# Mutating a nanobody against a Trifolium medium protein

The target is the reverse transcriptase zinc-binding domain-containing protein of Trifolium medium.

Target sequence, possibly a single domain: MCIMCGEEMETELHLFLYCEIAMLVWMEIFSWLQVPFGLPHNLFSIFNCLMGKGNRKVEKGMIMICSSVVWNIWRCRNSVLFENGRGAVAELIEAVKVSSWKWWLGNSSSSHCLFYEWQAEPRLCLLR

Starting nanobody, numbered sequentially rather than by an antibody scheme: EVQLVESGGGLVQAGGSLRLSCVASGIIPDGHGMAWYRQPPGNERDWVATIVRDRTSYADSVKGRFTVSRDNAKNTLYLQMNSLEPEDTATYYCWDYRNEIWGQGTLVTVSS

All structures and binding changes here are computed predictions, not laboratory measurements.

1. As far as predicted binding goes, Gly31Arg + Arg53Asn is strongly detrimental. In the starting design, our first template, Gly31 in CDR1 only grazes the target's Glu20, while Arg53 in CDR2 packs against that glutamate and forms a salt bridge with it. The variant has no reliable pose. Neutral asparagine cannot keep the charge pair, but the bulk added at 31 could also be responsible.

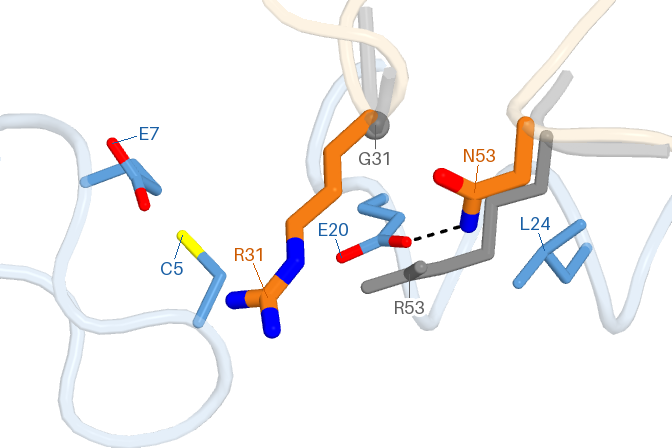
Gly31Arg + Arg53Asn near target Glu7, Glu20 and Leu24, with old side chains gray, new ones orange and target residues blue. Throughout, dashed lines are the polar contacts of just the one model drawn; the text goes by what most predictions agree on, which may be fewer bonds.

2. Gly31Glu + Arg98Tyr gives a much worse binder in the prediction. Arg98 in CDR3 forms salt bridges with Glu7 and Glu8 on the target, and the variant cannot be placed with confidence. Removing a positive charge while adding a negative one plausibly suits this acidic surface poorly, though the two effects cannot be separated.

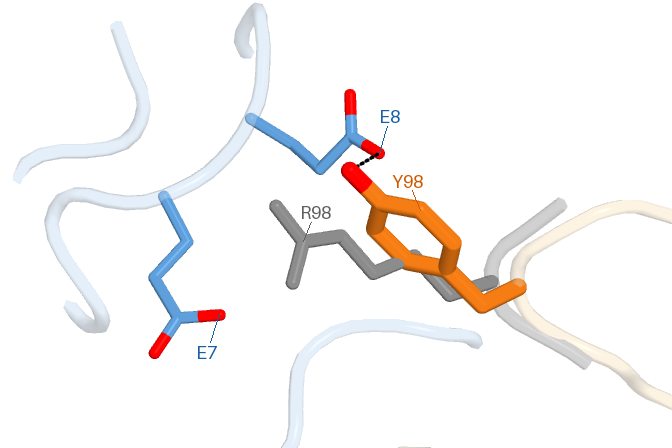
Arg98Tyr beside target Glu7 and Glu8.

3. Modelled binding after Arg55Phe is sharply reduced. Arg55 in CDR2 lies against the target's helical Leu24 and Met27 and pairs with Glu28. Phenylalanine might seem a good match for the hydrophobic residues, yet no dependable pose emerges. The site may need a flexible chain with a polar tip.

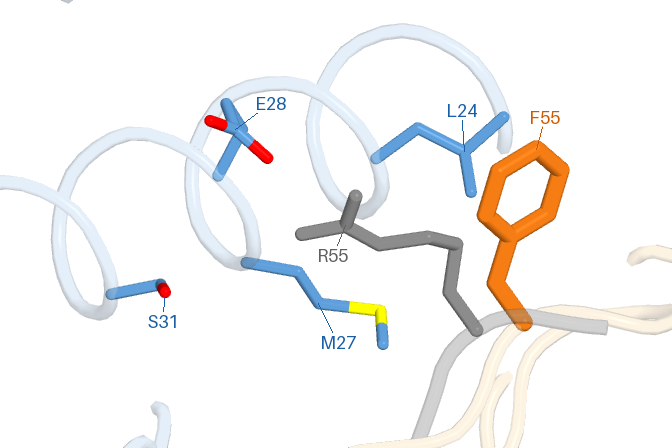
Arg55Phe with target Leu24, Met27, Glu28 and Ser31.

4. Gly31Ser + His32Asn is predicted to make a poorer binder than the template. Ser31 hydrogen bonds to the target's Glu7 and packs on Glu20, and the nanobody's Trp102 picks up target His41. Meanwhile, the faint contact between His32 in CDR1 and target Glu8 disappears. On balance the contacts look richer, so they do not explain the decline.

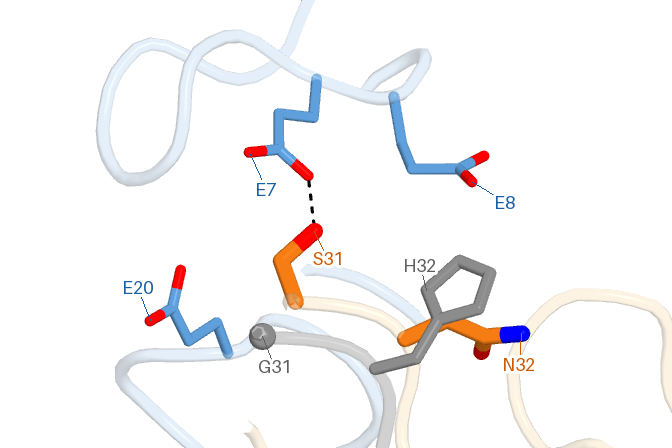
Gly31Ser + His32Asn near target Glu7, Glu8 and Glu20.

5. Computed affinity following Arg53His + Arg55Asn turns out far lower. The template's arginines reach the target's Glu20 and Glu28, and without them there is no trustworthy pose. Both replacements are shorter and largely uncharged, so they probably give up packing along the helix as well as the salt bridges.

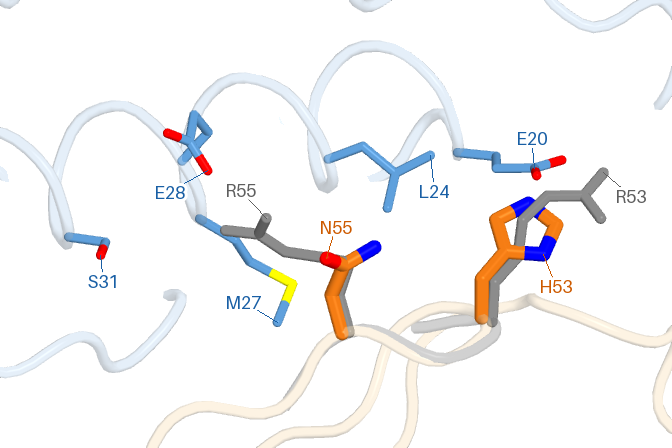
Arg53His + Arg55Asn laid onto the template's pose, with target Glu20, Leu24, Met27 and Glu28.

6. For expected binding, Trp95Ile + Tyr97Phe is detrimental. In CDR3, Trp95 rests against the target's His41, and Tyr97 against Tyr18, Met23 and Leu39. The variant's placement is uncertain, leaving it open whether the broad indole ring, the tyrosine hydroxyl or both are missed.

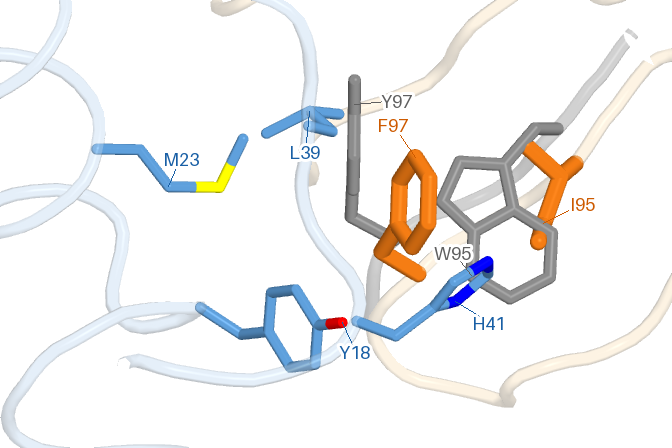
Trp95Ile + Tyr97Phe with target Tyr18, Met23, Leu39 and His41.

7. Asp30Ser + Arg98Leu yields a better predicted binder and becomes the template. Asp30 in CDR1 had no stable contact, whereas Ser30 brushes the target's Glu20. Leu98 gives up the salt bridges but still packs on Glu8. Elsewhere, the nanobody's Pro29, Arg53 and Trp102 gain packing on target Glu7, Leu24 and His41, respectively. Removing an aspartate near an acidic patch could help, but this pair cannot establish that.

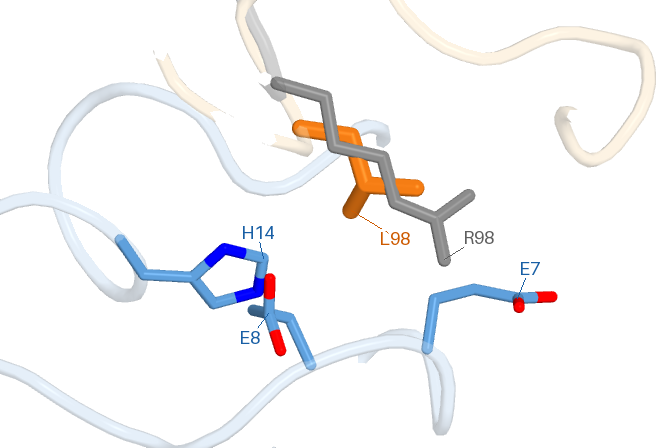
Arg98Leu beside target Glu7, Glu8 and His14.

8. Predicted binding is reduced after Leu98Arg. Like leucine, the arginine packs on the target's Glu8, and it also restores the salt bridge there. Since Ser30 stays, this isolates a preference for leucine in the present template. Perhaps the ion pair does not repay the cost of stripping water from the charges.

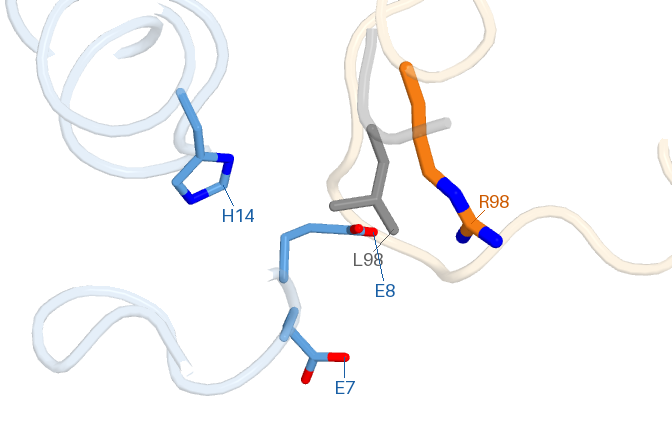
Leu98Arg with target Glu7, Glu8 and His14.

9. Ser57Arg is likely a better binder than the template, according to the prediction, and is carried forward. Ser57 in CDR2 scarcely reaches the target's Met27 and Phe37. Arginine packs on both and hydrogen bonds to the Met27 backbone, while the nanobody's Thr50 also gains Met27. That reach apparently outweighs losses in the framework, where Tyr37 gives up its hydrogen bond to the target's Leu39 backbone, Trp47 leaves Gly38 and Trp102 leaves His41.

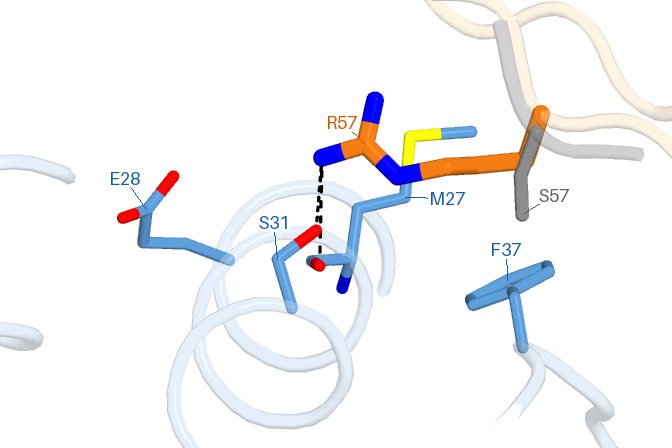
Ser57Arg with target Met27, Glu28, Ser31 and Phe37.

10. Modelled affinity following Arg53Gly turns out far lower. Arg53 packs on the target's Glu20 and Leu24 and forms a salt bridge with Glu20, and with glycine no convincing pose remains. This single mutation shows that the position matters, though lost charge, lost packing and a looser loop could all contribute.

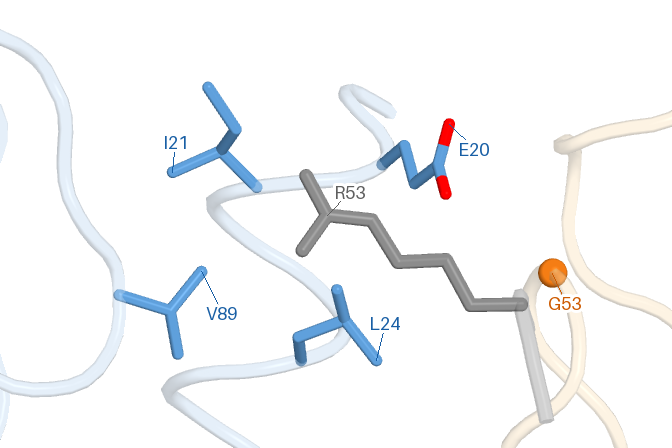
Arg53Gly near target Glu20, Ile21 and Leu24.

11. In terms of computed binding, Arg57Phe + Tyr97Arg is strongly detrimental. Phe57 packs on the target's Leu24, Met27 and Glu28, but loses Phe37 and cannot make arginine's hydrogen bond to the backbone. Arg97 keeps the tyrosine's packing partners, adding a salt bridge to target Glu8 and a hydrogen bond to the Tyr18 backbone. The pose shifts, and the nanobody's Val52 comes off Met27. The new contacts may come at the expense of the overall fit.

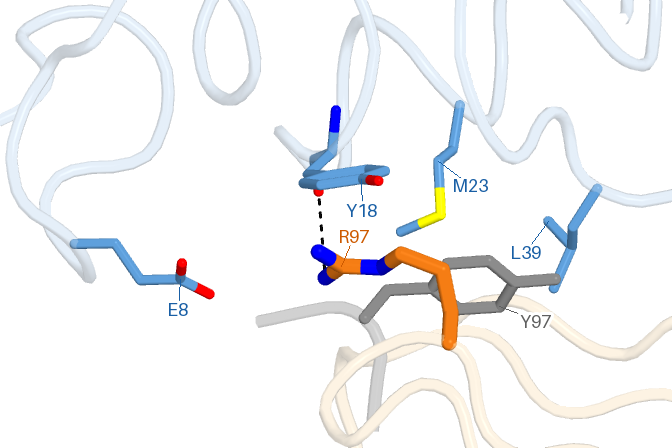
Tyr97Arg with target Glu8, Tyr18, Met23 and Leu39.

12. Leu98Trp makes a much worse binder in the model. Tryptophan keeps leucine's packing on the target's Glu7 and Glu8 and adds Tyr18. However, the nanobody's Pro29, Val52 and Arg53 lose their packing on Glu7, Glu20 and Leu24, respectively, which suggests that the large ring props the neighboring loops away.

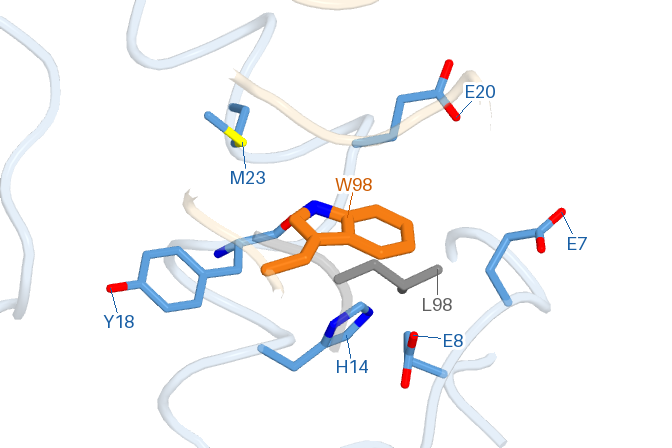
Leu98Trp with target Glu7, Glu8, His14 and Tyr18.

13. Expected binding after His32Arg is greatly reduced. His32 makes only glancing contact with the target's Glu20, and arginine instead forms a salt bridge with Glu8. At the same time, the nanobody's Thr50 loses target Met27 and Trp95 loses Tyr18. Reaching for the charge may disturb more valuable packing.

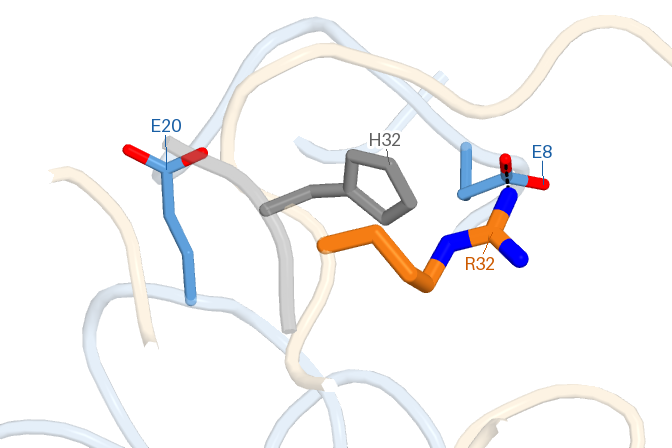
His32Arg with target Glu8 and Glu20.

14. His32Gln + Leu98Arg is predicted to bind better than the template, and replaces it. Gln32 trades a slight contact with the target's Glu20 for one with Met23. Arg98 exchanges leucine's packing on Glu7 and Glu8 for a salt bridge to Glu8 and packing on Tyr18. The pose shifts: the nanobody's Tyr37 now packs on and hydrogen bonds to target His41, and Trp47 gains Pro36, although Pro29, Thr50 and Val52 each lose some packing. Arg98 was unfavorable in variant 8, so its value seems to depend on context, perhaps on Gln32, Arg57 or the new seating.

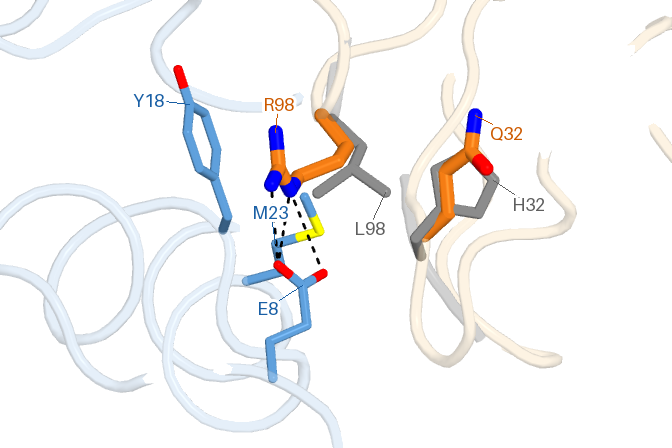
His32Gln + Leu98Arg with target Glu8, Tyr18 and Met23, the old binder laid onto the new pose.

15. Predicted affinity following Gln32His + Arg57Asp turns out far lower. In the template, Arg57 packs on the target's Met27, Phe30 and Ser31 and hydrogen bonds to the backbone of Val35 and Phe37, linking the helix to the following loop. The short aspartate keeps only the bond to Phe37. His32 drifts back toward target Glu20, the pose moves, and the nanobody's Tyr37 loses His41. Either mutation could contribute, though the visible loss is greater at 57.

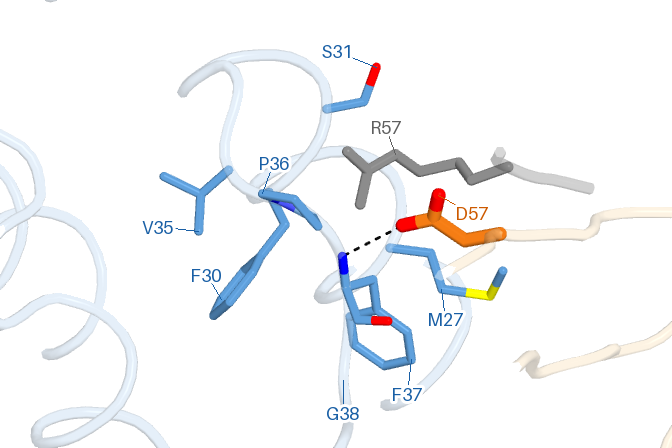
Arg57Asp with target Met27, Phe30, Ser31, Val35 and Phe37.

16. Where modelled binding is concerned, Gly33Met + Arg57His is strongly detrimental. Gly33 in CDR1 only skims the target's Met23, whereas methionine packs on Tyr18 and Met23. The nanobody adopts a different pose, with His57 hydrogen bonding to target Glu20 and packing on Glu20, Met23 and Leu24, away from the loop that arginine held. Added bulk at 33 or lost reach at 57 could drive the rearrangement.

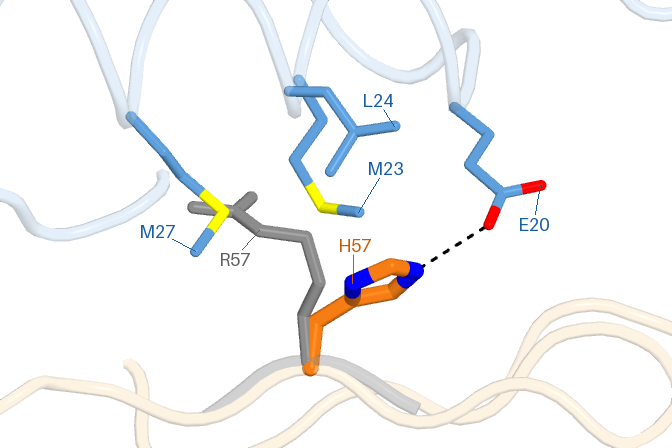
Arg57His with target Glu20, Met23, Leu24 and Met27, the old binder laid onto the new pose.

17. Arg55Phe on the current template gives a much worse predicted binder. Here Arg55 only packs on the target's Leu24, yet phenylalanine again leaves no credible pose. The Glu28 salt bridge therefore cannot be the whole explanation for variant 3. Ring shape or overall charge may matter, but the contacts do not settle it.

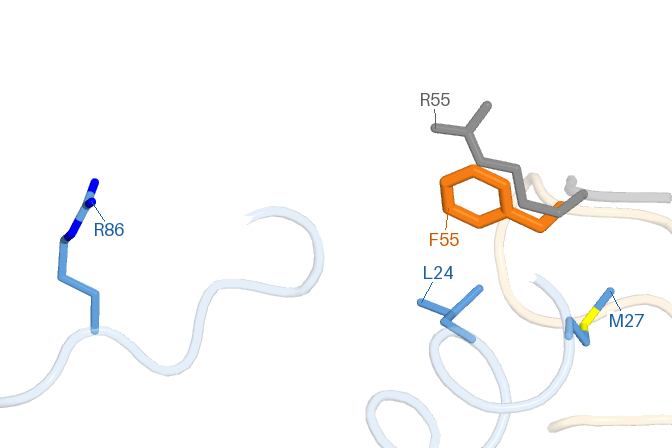
Arg55Phe near target Leu24, Met27 and Arg86.

18. Computed binding after Gly31Ser is essentially unchanged, and the template keeps its glycine. Where Gly31 grazes the target's Glu20 and Met23, serine packs on Glu20 and hydrogen bonds to Glu7, and the nanobody's Arg53 gains a salt bridge to Glu7. These additions bring no clear benefit. The tolerance of serine hints that His32Asn was the liability in variant 4, although that template was different.

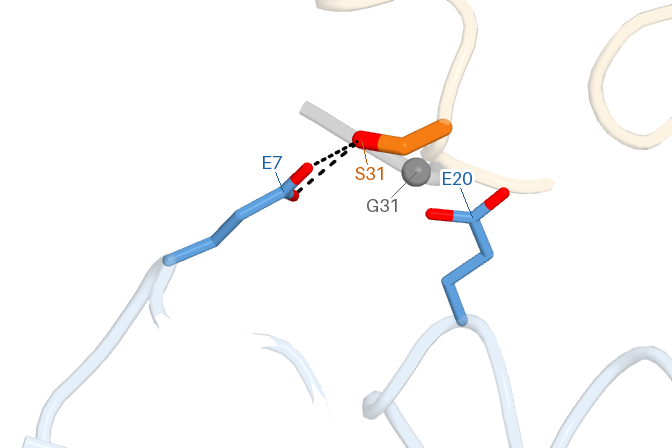
Gly31Ser with target Glu7 and Glu20.

19. Arg57Ser + Arg98Asn is expected to be a far poorer binder than the template. Ser57 loses the hydrogen bonds to the target's backbone and hardly reaches Met27 and Phe37. Asn98 replaces the Glu8 salt bridge with packing on Glu8 and hydrogen bonds to target His14 and the Tyr18 backbone. The nanobody's Tyr37 also loses His41, and Thr50 loses Met27. The result agrees with the benefit of Arg57 in variant 9, though Asn98 may share the blame.

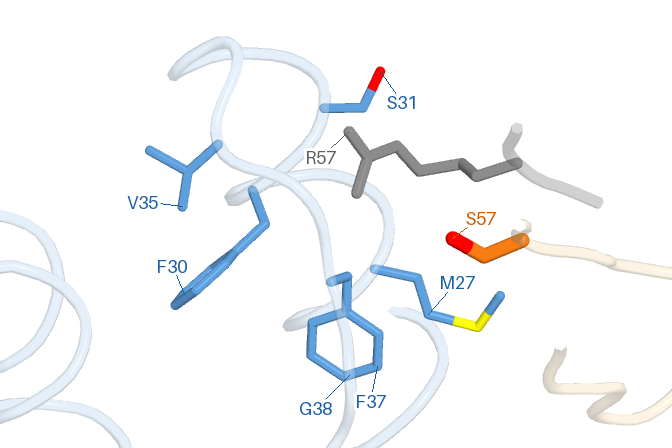
Arg57Ser with target Met27, Phe30, Ser31, Val35 and Phe37.

The best design overall is variant 14, which has a confidently modelled interface and is predicted to bind far better than the start. It carries Asp30Ser + His32Gln + Ser57Arg, with position 98 back at its original arginine.

Final sequence: EVQLVESGGGLVQAGGSLRLSCVASGIIPSGQGMAWYRQPPGNERDWVATIVRDRTRYADSVKGRFTVSRDNAKNTLYLQMNSLEPEDTATYYCWDYRNEIWGQGTLVTVSS

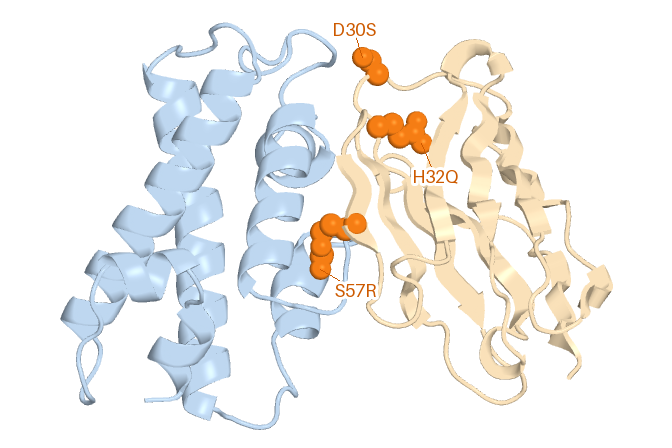
The final complex, with the target pale blue, the binder pale orange and side chains that differ from the start as orange spheres.

For this target, the predictions favor long, flexible, positively charged side chains in CDR2. Arg53 pairs with the target's Glu20, Arg55 lies on Leu24, and Arg57 packs on the helix around Met27 while hydrogen bonding to the backbone of Val35 and Phe37. Beside them, the nanobody's compact Thr50 and Val52 cover Met27 and its neighbors. The target's loop from Pro36 to His41 is met by aromatics, namely Tyr37, Trp47, Trp95, Tyr97 and Trp102, although none was tested alone.

Near the target's acidic Glu7, Glu8 and Glu20, the predictions favor small or neutral CDR1 residues: serine at 30, glycine or serine at 31, and glutamine at 32 together with Arg98. Position 98 can suit leucine or arginine, depending on its surroundings. They argue against shortening the CDR2 arginines, placing phenylalanine at 55 or tryptophan at 98, and adding a salt bridge, as Arg32 does, at the cost of existing packing.